# Tuning an antibody Fv against a winged helix-turn-helix protein

The surface this antibody covers runs from a helix onto neighbouring strands and loops, mixing charged side chains with small hydrophobic patches. It belongs to a winged helix-turn-helix domain-containing protein from Cryobacterium. All structures and gains or losses in binding described here come from computation, and none has been checked by experiment.

Target sequence: MFSLAGAQTTLPPSSLTLLRVLLAAGGTVTSRASLTATLPEMQDDHAVDVAISRLRQALPEPGLVATVIKRGYRIDV

Starting Fv: VH: QVQLLESGAELARPGASVKLSCKASGYTFTNSEIQWVRQRPGQGLEWIGAIFTGVGSARYSQKFKGKATLTADTSSSTASMQLSSLASEDSAVYYCARGDDEDDYWGQGTSVTVSS VL: DIQMTQSPSSLSASLGGKVTITCKANQDISKSLAWYQHKPGKGPRLLIYYADYLDSGISSRFSGSGSGRDYSFSISNLEPEDAATYYCLQAYGKAWTFGGGTKLEIK

Modelled complex:
């Protein structure tokens, strides 16, 4: 369980792990290649995109995870 | 073979509503977002909004809040934009685009003409 | 919404020449900026992403640079096919924003 923007939510373990990686980047872009290298369950770019879609689905504010065109993803802080 | 196929041209009267569609194929529809852009005659490109197709959550430019409504139907891999309370300034070509892929994919554009 | 100021609104240049177009954001957009080419009767075409990355299949005559609020786009060795309208797009905010466009004519 964690709190975001004053709301509490429970994330699946894999989504929580992904969110923590993005938060650790402090709003800078994390590439799909960096995610596959850091998170072994993400075997390719498609698996990253699936995981991002699942994370957005679980978040109270899906726009918190922003797409950086052709570079990867970041937290919109 | 990513394709975004937009619906056909629309002719509408002021005050009416129209619904434009964008059918996606060649990729997993729920893994990306669909952007909507318009160009009025003689004007530049305007970003309208985007939808996270896997969630159904949309975001809009401030100008198009209340004008445009974005939806997605995952069973048919179709994103839609409803334009309400049409006025002459809404006459434009409307594009859908996939905004987070390795290749630049745009629909062919849908012309909307609002005339009295 | 983040505002983008693109300059100039139009320009004319000779074959083989070089042109530079600028975009300025009203806040830091952390290089989340793309450049598009748009020709009448065609959909927009991505040229540059993340301020300075050349998209696949795009000529190296196109280049981009910048950070923070200030971004530049250049075309060298101008060819007749470069006549088009060019747009920057900020993709940092929740709402994205195109610059006003620059119409390039080749004389």
């Amino acid at each position: 369980m964690f709190s975001l923007a004053g709301a509490q939510t429970t994330l699946p373990p894999s989504s929580l792990t992904l969110l923590r990686v993005l938060l650790a980047a402090g709003g800078t872009v994390t590439s799909r290649a960096s995610l596959t290298a850091t998170l072994p369950e993400m075997q390719d770019d498609h698996a990253v995109d699936v995981a991002i879609s699942r994370l957005r689905q679980a978040l109270p504010e899906p726009g918190l995870v922003a797409t950086v065109i052709k570079r990867g993803y970041r937290i919109d802080v | 073979q990513v394709q975004l196929l937009e619906s056909g041209a629309e002719l509408a009267r002021p005050g009416a509503s129209v619904k434009l569609s964008c059918k996606a194929s060649g990729y997993t529809f729920t893994n990306s977002e669909i952007q909507w852009v318009r160009q009025r005659p003689g004007q530049g490109l305007e970003w309208i909004g985007a939808i996270f197709t896997g969630v159904g959550s949309a975001r809009y430019s401030q100008k198009f809040k209340g004008k445009a409504t974005l939806t997605a139907d995952t069973s048919s891999s179709t994103a839609s934009m409803q334009l309400s309370s049409l006025a002459s300034e809404d006459s434009a070509v409307y594009y859908c685009a996939r905004g987070d892929d390795e290749d630049d994919y745009w629909g062919q554009g849908t012309s909307v003409t609002v005339s009295s | 919404d983040i505002q983008m100021t693109q300059s100039p609104s139009s320009l004319s240049a000779s074959l083989g020449g070089k042109v530079t177009i600028t975009c300025k954001a009203n806040q830091d957009i952390s290089k989340s900026l793309a450049w598009y080419q748009h020709k009448p009767g065609k959909g927009p075409r991505l040229l540059i992403y993340y301020a300075d990355y050349l998209d696949s299949g795009i000529s190296s005559r196109f280049s981009g640079s910048g950070s923070g609020r200030d971004y530049s786009f250049s075309i060298s060795n101008l060819e007749p096919e470069d006549a088009a309208t060019y747009y920057c797009l900020q993709a940092y905010g929740k709402a994205w924003t195109f610059g006003g466009g620059t119409k390039l004519e080749i004389k």

Numbering is sequential along each chain and follows no antibody scheme. Binder residues carry the label VH or VL. Each step modifies the current lead, the best design so far, and is judged against it.

## Step 1: VL Tyr50Val

VL Tyr50, in CDR-L2, lies against target Val29, Val68 and Arg71. Replacing it with valine is predicted to weaken binding, so tyrosine stays. The variant has no reliable modelled pose, but valine is probably too short to span the same residues.

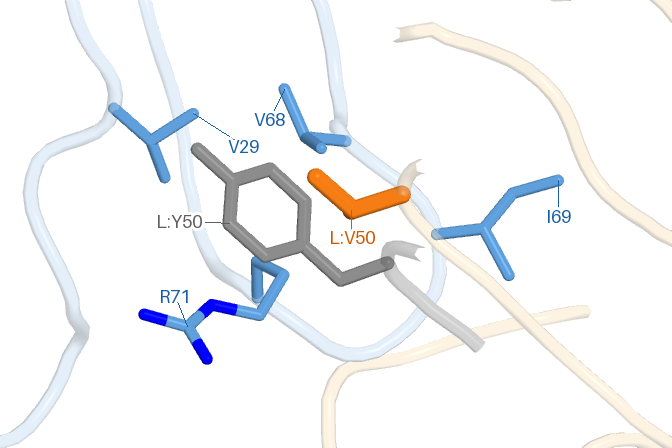
VL Tyr50Val beside target Val29, Val68, Ile69 and Arg71, with the old side chain gray, the new one orange and the target's residues blue. In every panel, a dashed line is a polar contact in that particular model; the text counts only contacts that most of the models share.

## Step 2: VH Phe52Asp and Ser57Tyr, VL Tyr53Gln and Trp96Phe

In CDR-H2, VH Phe52 covers target Arg56, Pro62 and Gly63, while VH Ser57 grazes Pro62. VL Tyr53 rests on target Arg71, and VL Trp96 on target Ile69. Together, the four substitutions are predicted to be deleterious and are dropped. The complex cannot be modelled with confidence. Lost aromatic surface is a plausible cause, though no single substitution can be blamed.

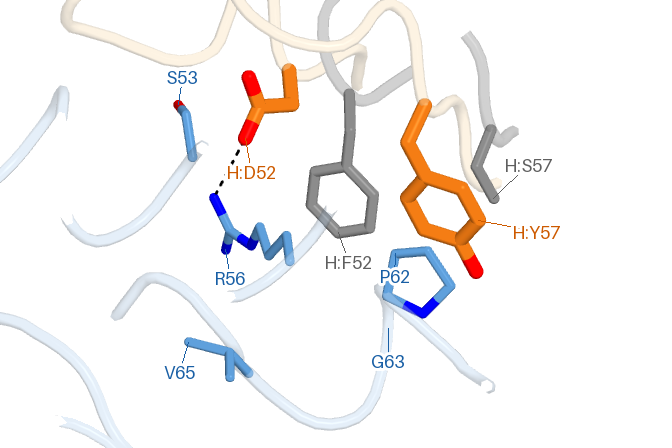
VH Phe52Asp and Ser57Tyr near target Ser53, Arg56, Pro62, Gly63 and Val65.

## Step 3: VL Tyr53Phe

This substitution removes only the hydroxyl from the CDR-L2 ring touching target Arg71. It is predicted to be neutral, and the lead is unchanged. Phenylalanine makes the same contact, suggesting that the hydroxyl adds little.

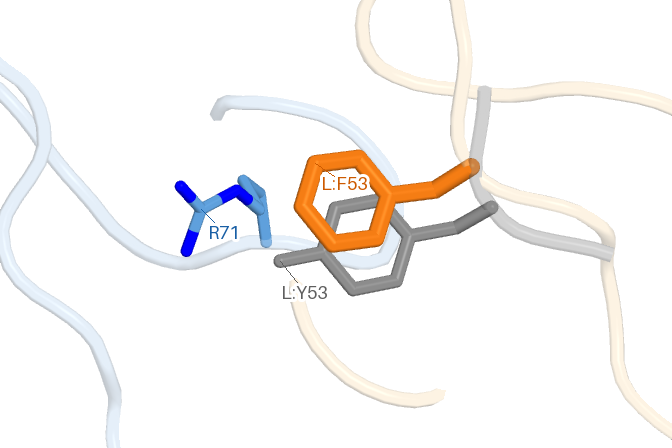
VL Tyr53Phe next to target Arg71.

## Step 4: VH Glu33Ile and Phe52Asp, VL Ala91Met and Trp96Leu

VH Glu33, in CDR-H1, hydrogen-bonds to target Thr67, and VH Phe52 covers target Arg56, Pro62 and Gly63. In CDR-L3, VL Ala91 and Trp96 both touch target Ile69. The variant is predicted to bind more weakly and is set aside. No trustworthy pose emerges. It gives up a polar side chain and two aromatic ones and may crowd Ile69, but these effects cannot be separated.

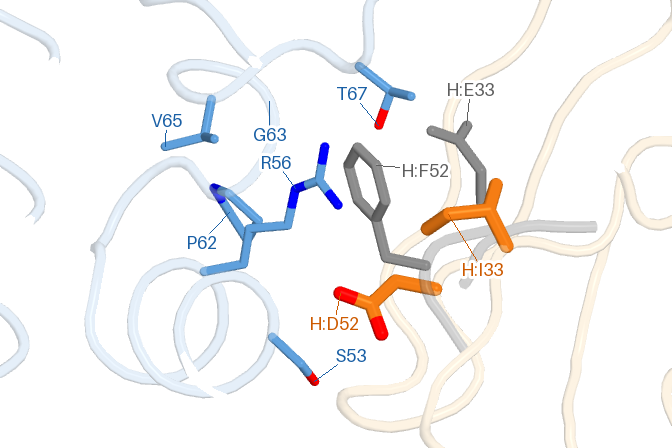
VH Glu33Ile and Phe52Asp, overlaid on the earlier design's pose, near target Arg56, Pro62, Gly63 and Thr67.

## Step 5: VH Gly99Leu

VH Gly99, in CDR-H3, has no persistent contact with the target. Leucine here is predicted to strengthen binding and enters the lead. Its side chain reaches target Ile69, already flanked by VL Ala91 and Trp96, and probably buries more of that hydrophobic residue.

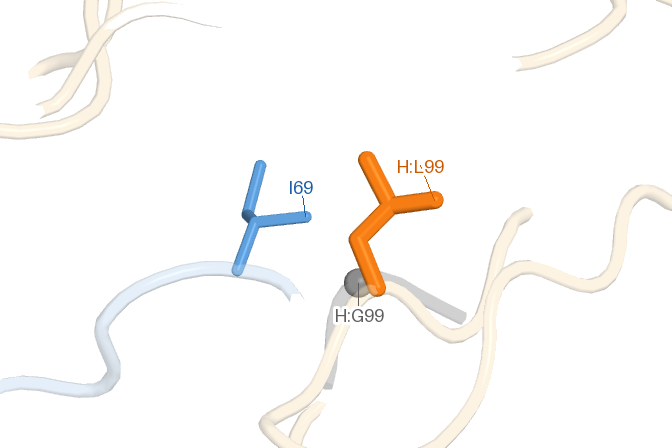
VH Gly99Leu beside target Ile69.

## Step 6: VH Asp100Arg

Next along CDR-H3, VH Asp100 forms a backbone-to-backbone hydrogen bond with target Lys70. Arginine is predicted to weaken binding greatly and is rejected. Without a dependable pose the reason is uncertain, but a long, positive side chain may fit poorly against this largely basic surface.

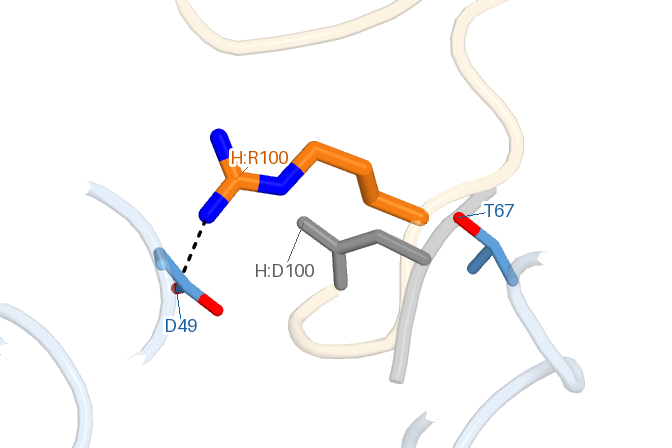
VH Asp100Arg near target Asp49 and Thr67.

## Step 7: VH Glu102Asp

In the current lead, VH Glu102 leans on target Arg32 and forms a salt bridge with it. Shortening it to aspartate is predicted to be deleterious, so glutamate remains. The new residue trades Arg32 for a backbone hydrogen bond to target Lys70. VH Leu99 also loses target Ile69, and VH Asp101 its hydrogen bond to target Tyr73, which suggests that the whole loop is disturbed.

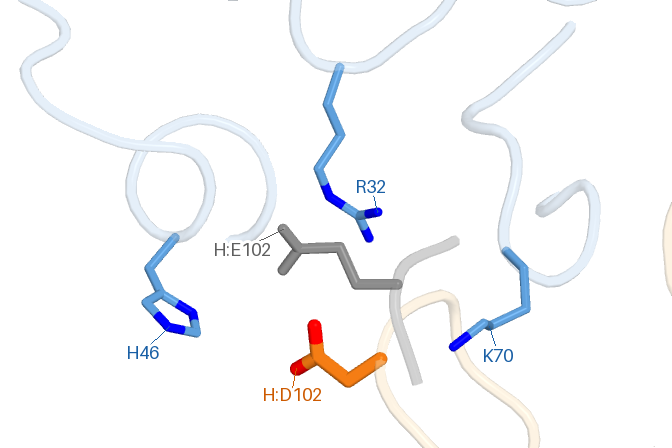
VH Glu102Asp with target Arg32, His46 and Lys70.

## Step 8: VH Asp100Ser

Serine now replaces VH Asp100, whose backbone pairs with that of target Lys70. The variant is predicted to bind more tightly and becomes the current lead. The backbone bond persists, and VH Glu102 now sits near the like-charged target Asp49, so the contacts do not explain the gain. A small, uncharged residue may simply suit this acidic loop better than aspartate or arginine.

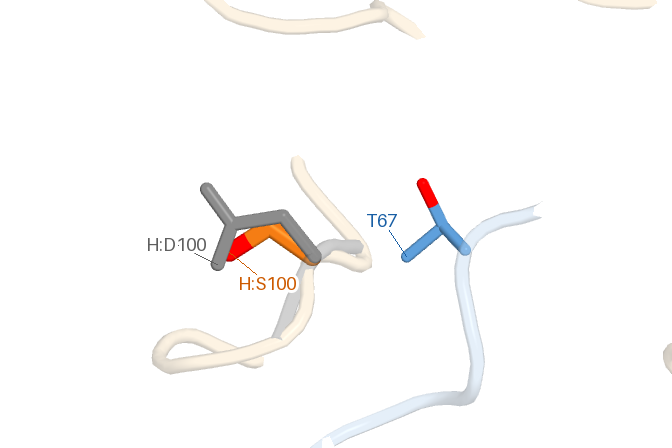
VH Asp100Ser near target Thr67.

## Step 9: VH Phe52Tyr and Glu102Thr

VH Phe52 lies over target Arg56, Pro62 and Gly63. VH Glu102 pairs with target Arg32 but is also close to target Asp49. This pair of substitutions is predicted to be beneficial, and both are carried forward. VH Tyr52 retains Arg56 and Pro62, while VH Thr102 still touches Arg32, with neither the salt bridge nor the repulsion. Relief of that repulsion may help, although neither substitution is tested alone.

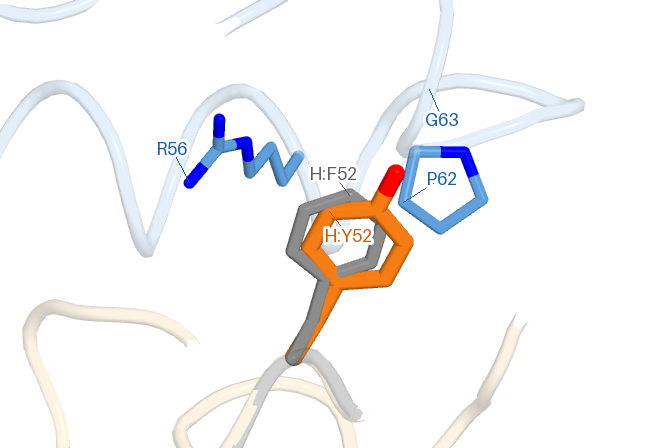
VH Phe52Tyr against target Arg56, Pro62 and Gly63.

## Step 10: VH Asp101Glu

VH Asp101, in CDR-H3, forms a salt bridge with target Arg32, close to target Asp49. It also touches target Gly72 and Tyr73, hydrogen-bonds to Tyr73, and pairs its backbone with that of target Arg71. Lengthening it to glutamate is predicted to weaken binding, and the lead stands. Most contacts survive, and VH Tyr52 gains target Gly63, but the backbone bond to Arg71 disappears. The extra methylene probably nudges the loop out of position.

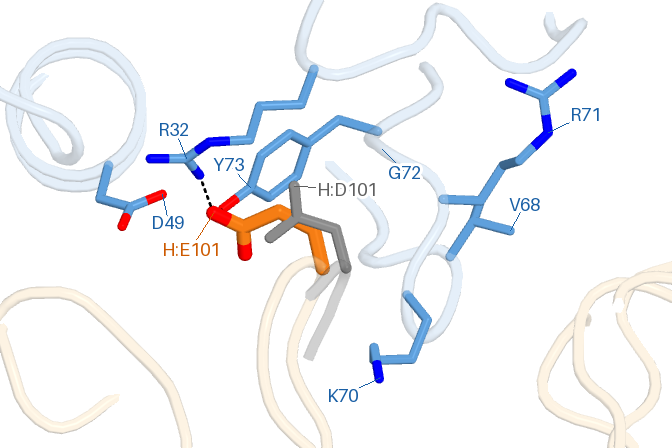
VH Asp101Glu among target Arg32, Asp49, Arg71, Gly72 and Tyr73.

## Step 11: VL Gly93Ser

VL Gly93, in CDR-L3, makes no lasting contact with the target. Serine leaves predicted binding essentially unchanged and is not adopted. It makes no steady contact either. Elsewhere, VL Lys94 gains a contact with target Gly63 and a salt bridge to target Asp76, while VH Asn31 loses target Val50.

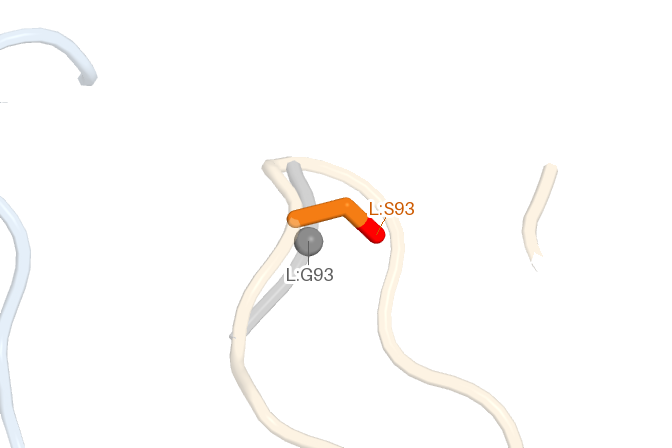
VL Gly93Ser, with no target residue close enough to be drawn.

## Step 12: VH Asp101Ser

Serine takes the place of VH Asp101, which engages target Arg32 and Arg71 through Tyr73. The predicted effect is neutral, so aspartate stays. Serine hydrogen-bonds to Arg32 and Tyr73 and preserves the backbone bond to Arg71, though VL Tyr49 slips off that arginine. Losing the salt bridge may be offset by ending the repulsion with target Asp49. Taken with glutamate, this suggests that short length matters more than charge here.

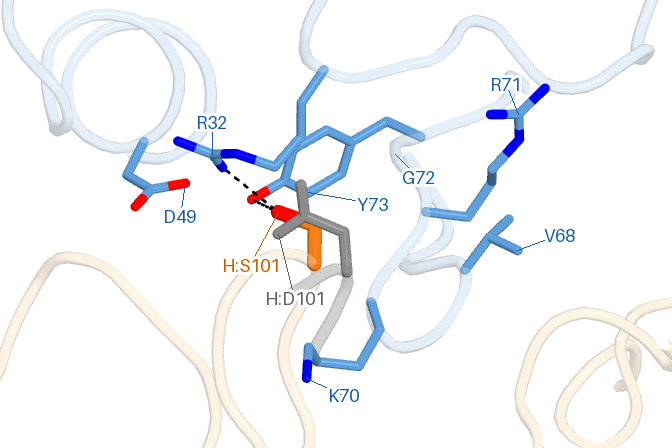
VH Asp101Ser among target Arg32, Asp49, Arg71, Gly72 and Tyr73.

## Step 13: VH Thr28Ser, Asn31Tyr and Gly54Leu, VL Tyr53Asp

In CDR-H1, VH Thr28 brushes target His46, and VH Asn31 touches target Asp49 and Val50. In CDR-H2, VH Gly54 makes a backbone hydrogen bond to target Gln57. VL Tyr53 rests on target Arg71. The combination is predicted to strengthen binding, and all four substitutions join the lead.

VH Tyr31 extends its reach to target Ser53, and VH Leu54 exchanges the hydrogen bond for packing against target Ser53, Arg54 and Gln57. VH Ser28 and VL Asp53 only skim His46 and Arg71, respectively. Smaller shifts bring VH Tyr52 onto target Gly63 and VL Lys94 against target Glu61, and take VL Tyr49 off Arg71. Broader coverage of the helix is a likely explanation, but the credit belongs to the group.

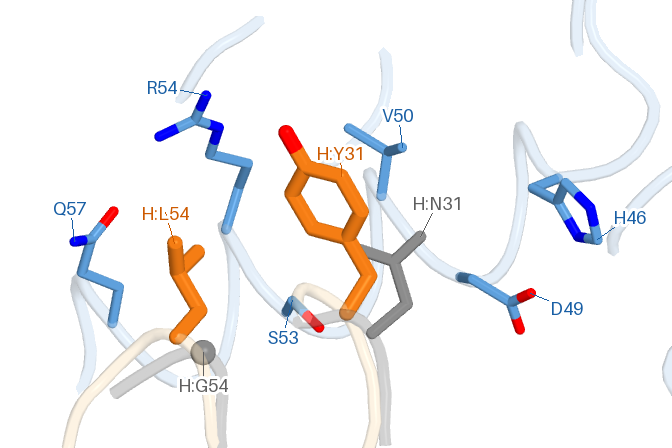
VH Asn31Tyr and Gly54Leu along target Asp49, Val50, Ser53, Arg54 and Gln57.

## Step 14: VH Leu54Phe and VL Tyr92Trp

VH Leu54 sits on target Ser53, Arg54 and Gln57. VL Tyr92, in CDR-L3, lies against target Arg74 and makes a backbone hydrogen bond to it. With both enlarged, the variant is predicted to bind about as tightly as the lead, which is retained. The bigger side chains meet the same partners, so their added bulk seems to offer little. A new salt bridge from VL Asp53 to target Arg71 brings no evident net gain.

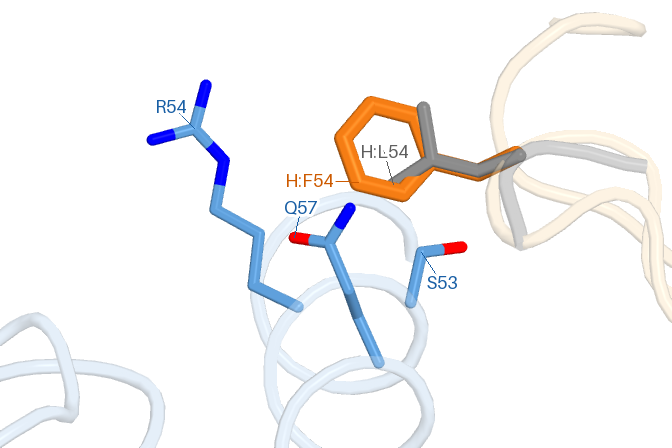
VH Leu54Phe over target Ser53, Arg54 and Gln57.

## Step 15: VH Tyr31His

VH Tyr31 spans target Asp49, Val50 and Ser53. Histidine is predicted to be deleterious, so tyrosine is kept. The smaller ring no longer reaches Ser53, although VH Thr30 gains a backbone hydrogen bond to it. VH Leu54 also loses target Arg54, and VL Lys94 its packing against target Glu61. Tyrosine's larger ring probably seats this region better on the helix.

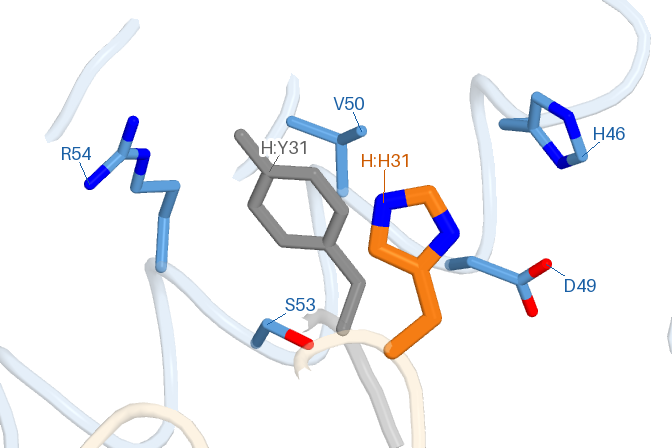
VH Tyr31His beside target His46, Asp49, Val50, Ser53 and Arg54.

## The resulting design

The best design is the lead from step 13. It carries VH Thr28Ser, Asn31Tyr, Phe52Tyr, Gly54Leu, Gly99Leu, Asp100Ser and Glu102Thr, plus VL Tyr53Asp. It is predicted to bind far more tightly than the starting Fv, with a confidently modelled interface.

Final Fv: VH: QVQLLESGAELARPGASVKLSCKASGYSFTYSEIQWVRQRPGQGLEWIGAIYTLVGSARYSQKFKGKATLTADTSSSTASMQLSSLASEDSAVYYCARLSDTDDYWGQGTSVTVSS VL: DIQMTQSPSSLSASLGGKVTITCKANQDISKSLAWYQHKPGKGPRLLIYYADDLDSGISSRFSGSGSGRDYSFSISNLEPEDAATYYCLQAYGKAWTFGGGTKLEIK

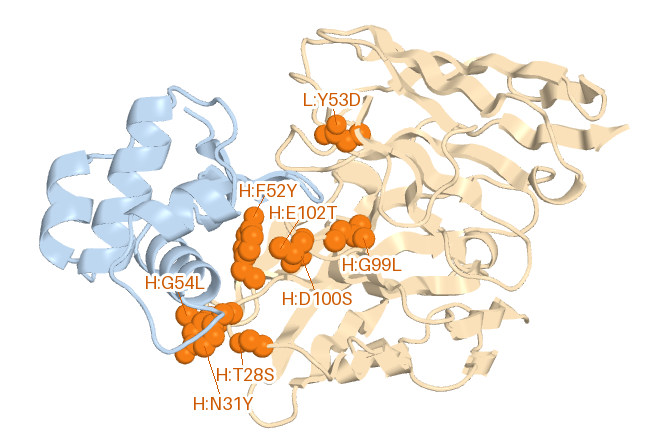
The final complex, with the target pale blue, the binder pale orange and the side chains that differ from the start as orange spheres.

## What this target wants from a binder

Along the target's helix, from Asp49 to Gln57, the predictions favor broad packing: tyrosine at VH 31, an aromatic ring at VH 52 and a sizeable hydrophobic residue at VH 54. Around target Ile69, they favor leucine at VH 99 alongside VL Ala91 and Trp96. VL Tyr50 covers target Val29, Val68 and Arg71.

CDR-H3 pairs its backbone with target Lys70 and Arg71. The modelled preference is for serine at VH 100 and a short polar residue, aspartate or serine, at VH 101. Threonine at VH 102 is favored in combination with VH Tyr52.

The final model also has salt bridges from VH Glu33 to target Arg56, VL Asp55 to target Lys70, and VL Lys94 to target Glu61 and Asp76, though none is tested alone.

The predictions argue against arginine at VH 100, glutamate at VH 101, aspartate at VH 102, histidine at VH 31 and valine at VL 50. They also disfavor both combinations that replace the ring at VH 52 and the tryptophan at VL 96.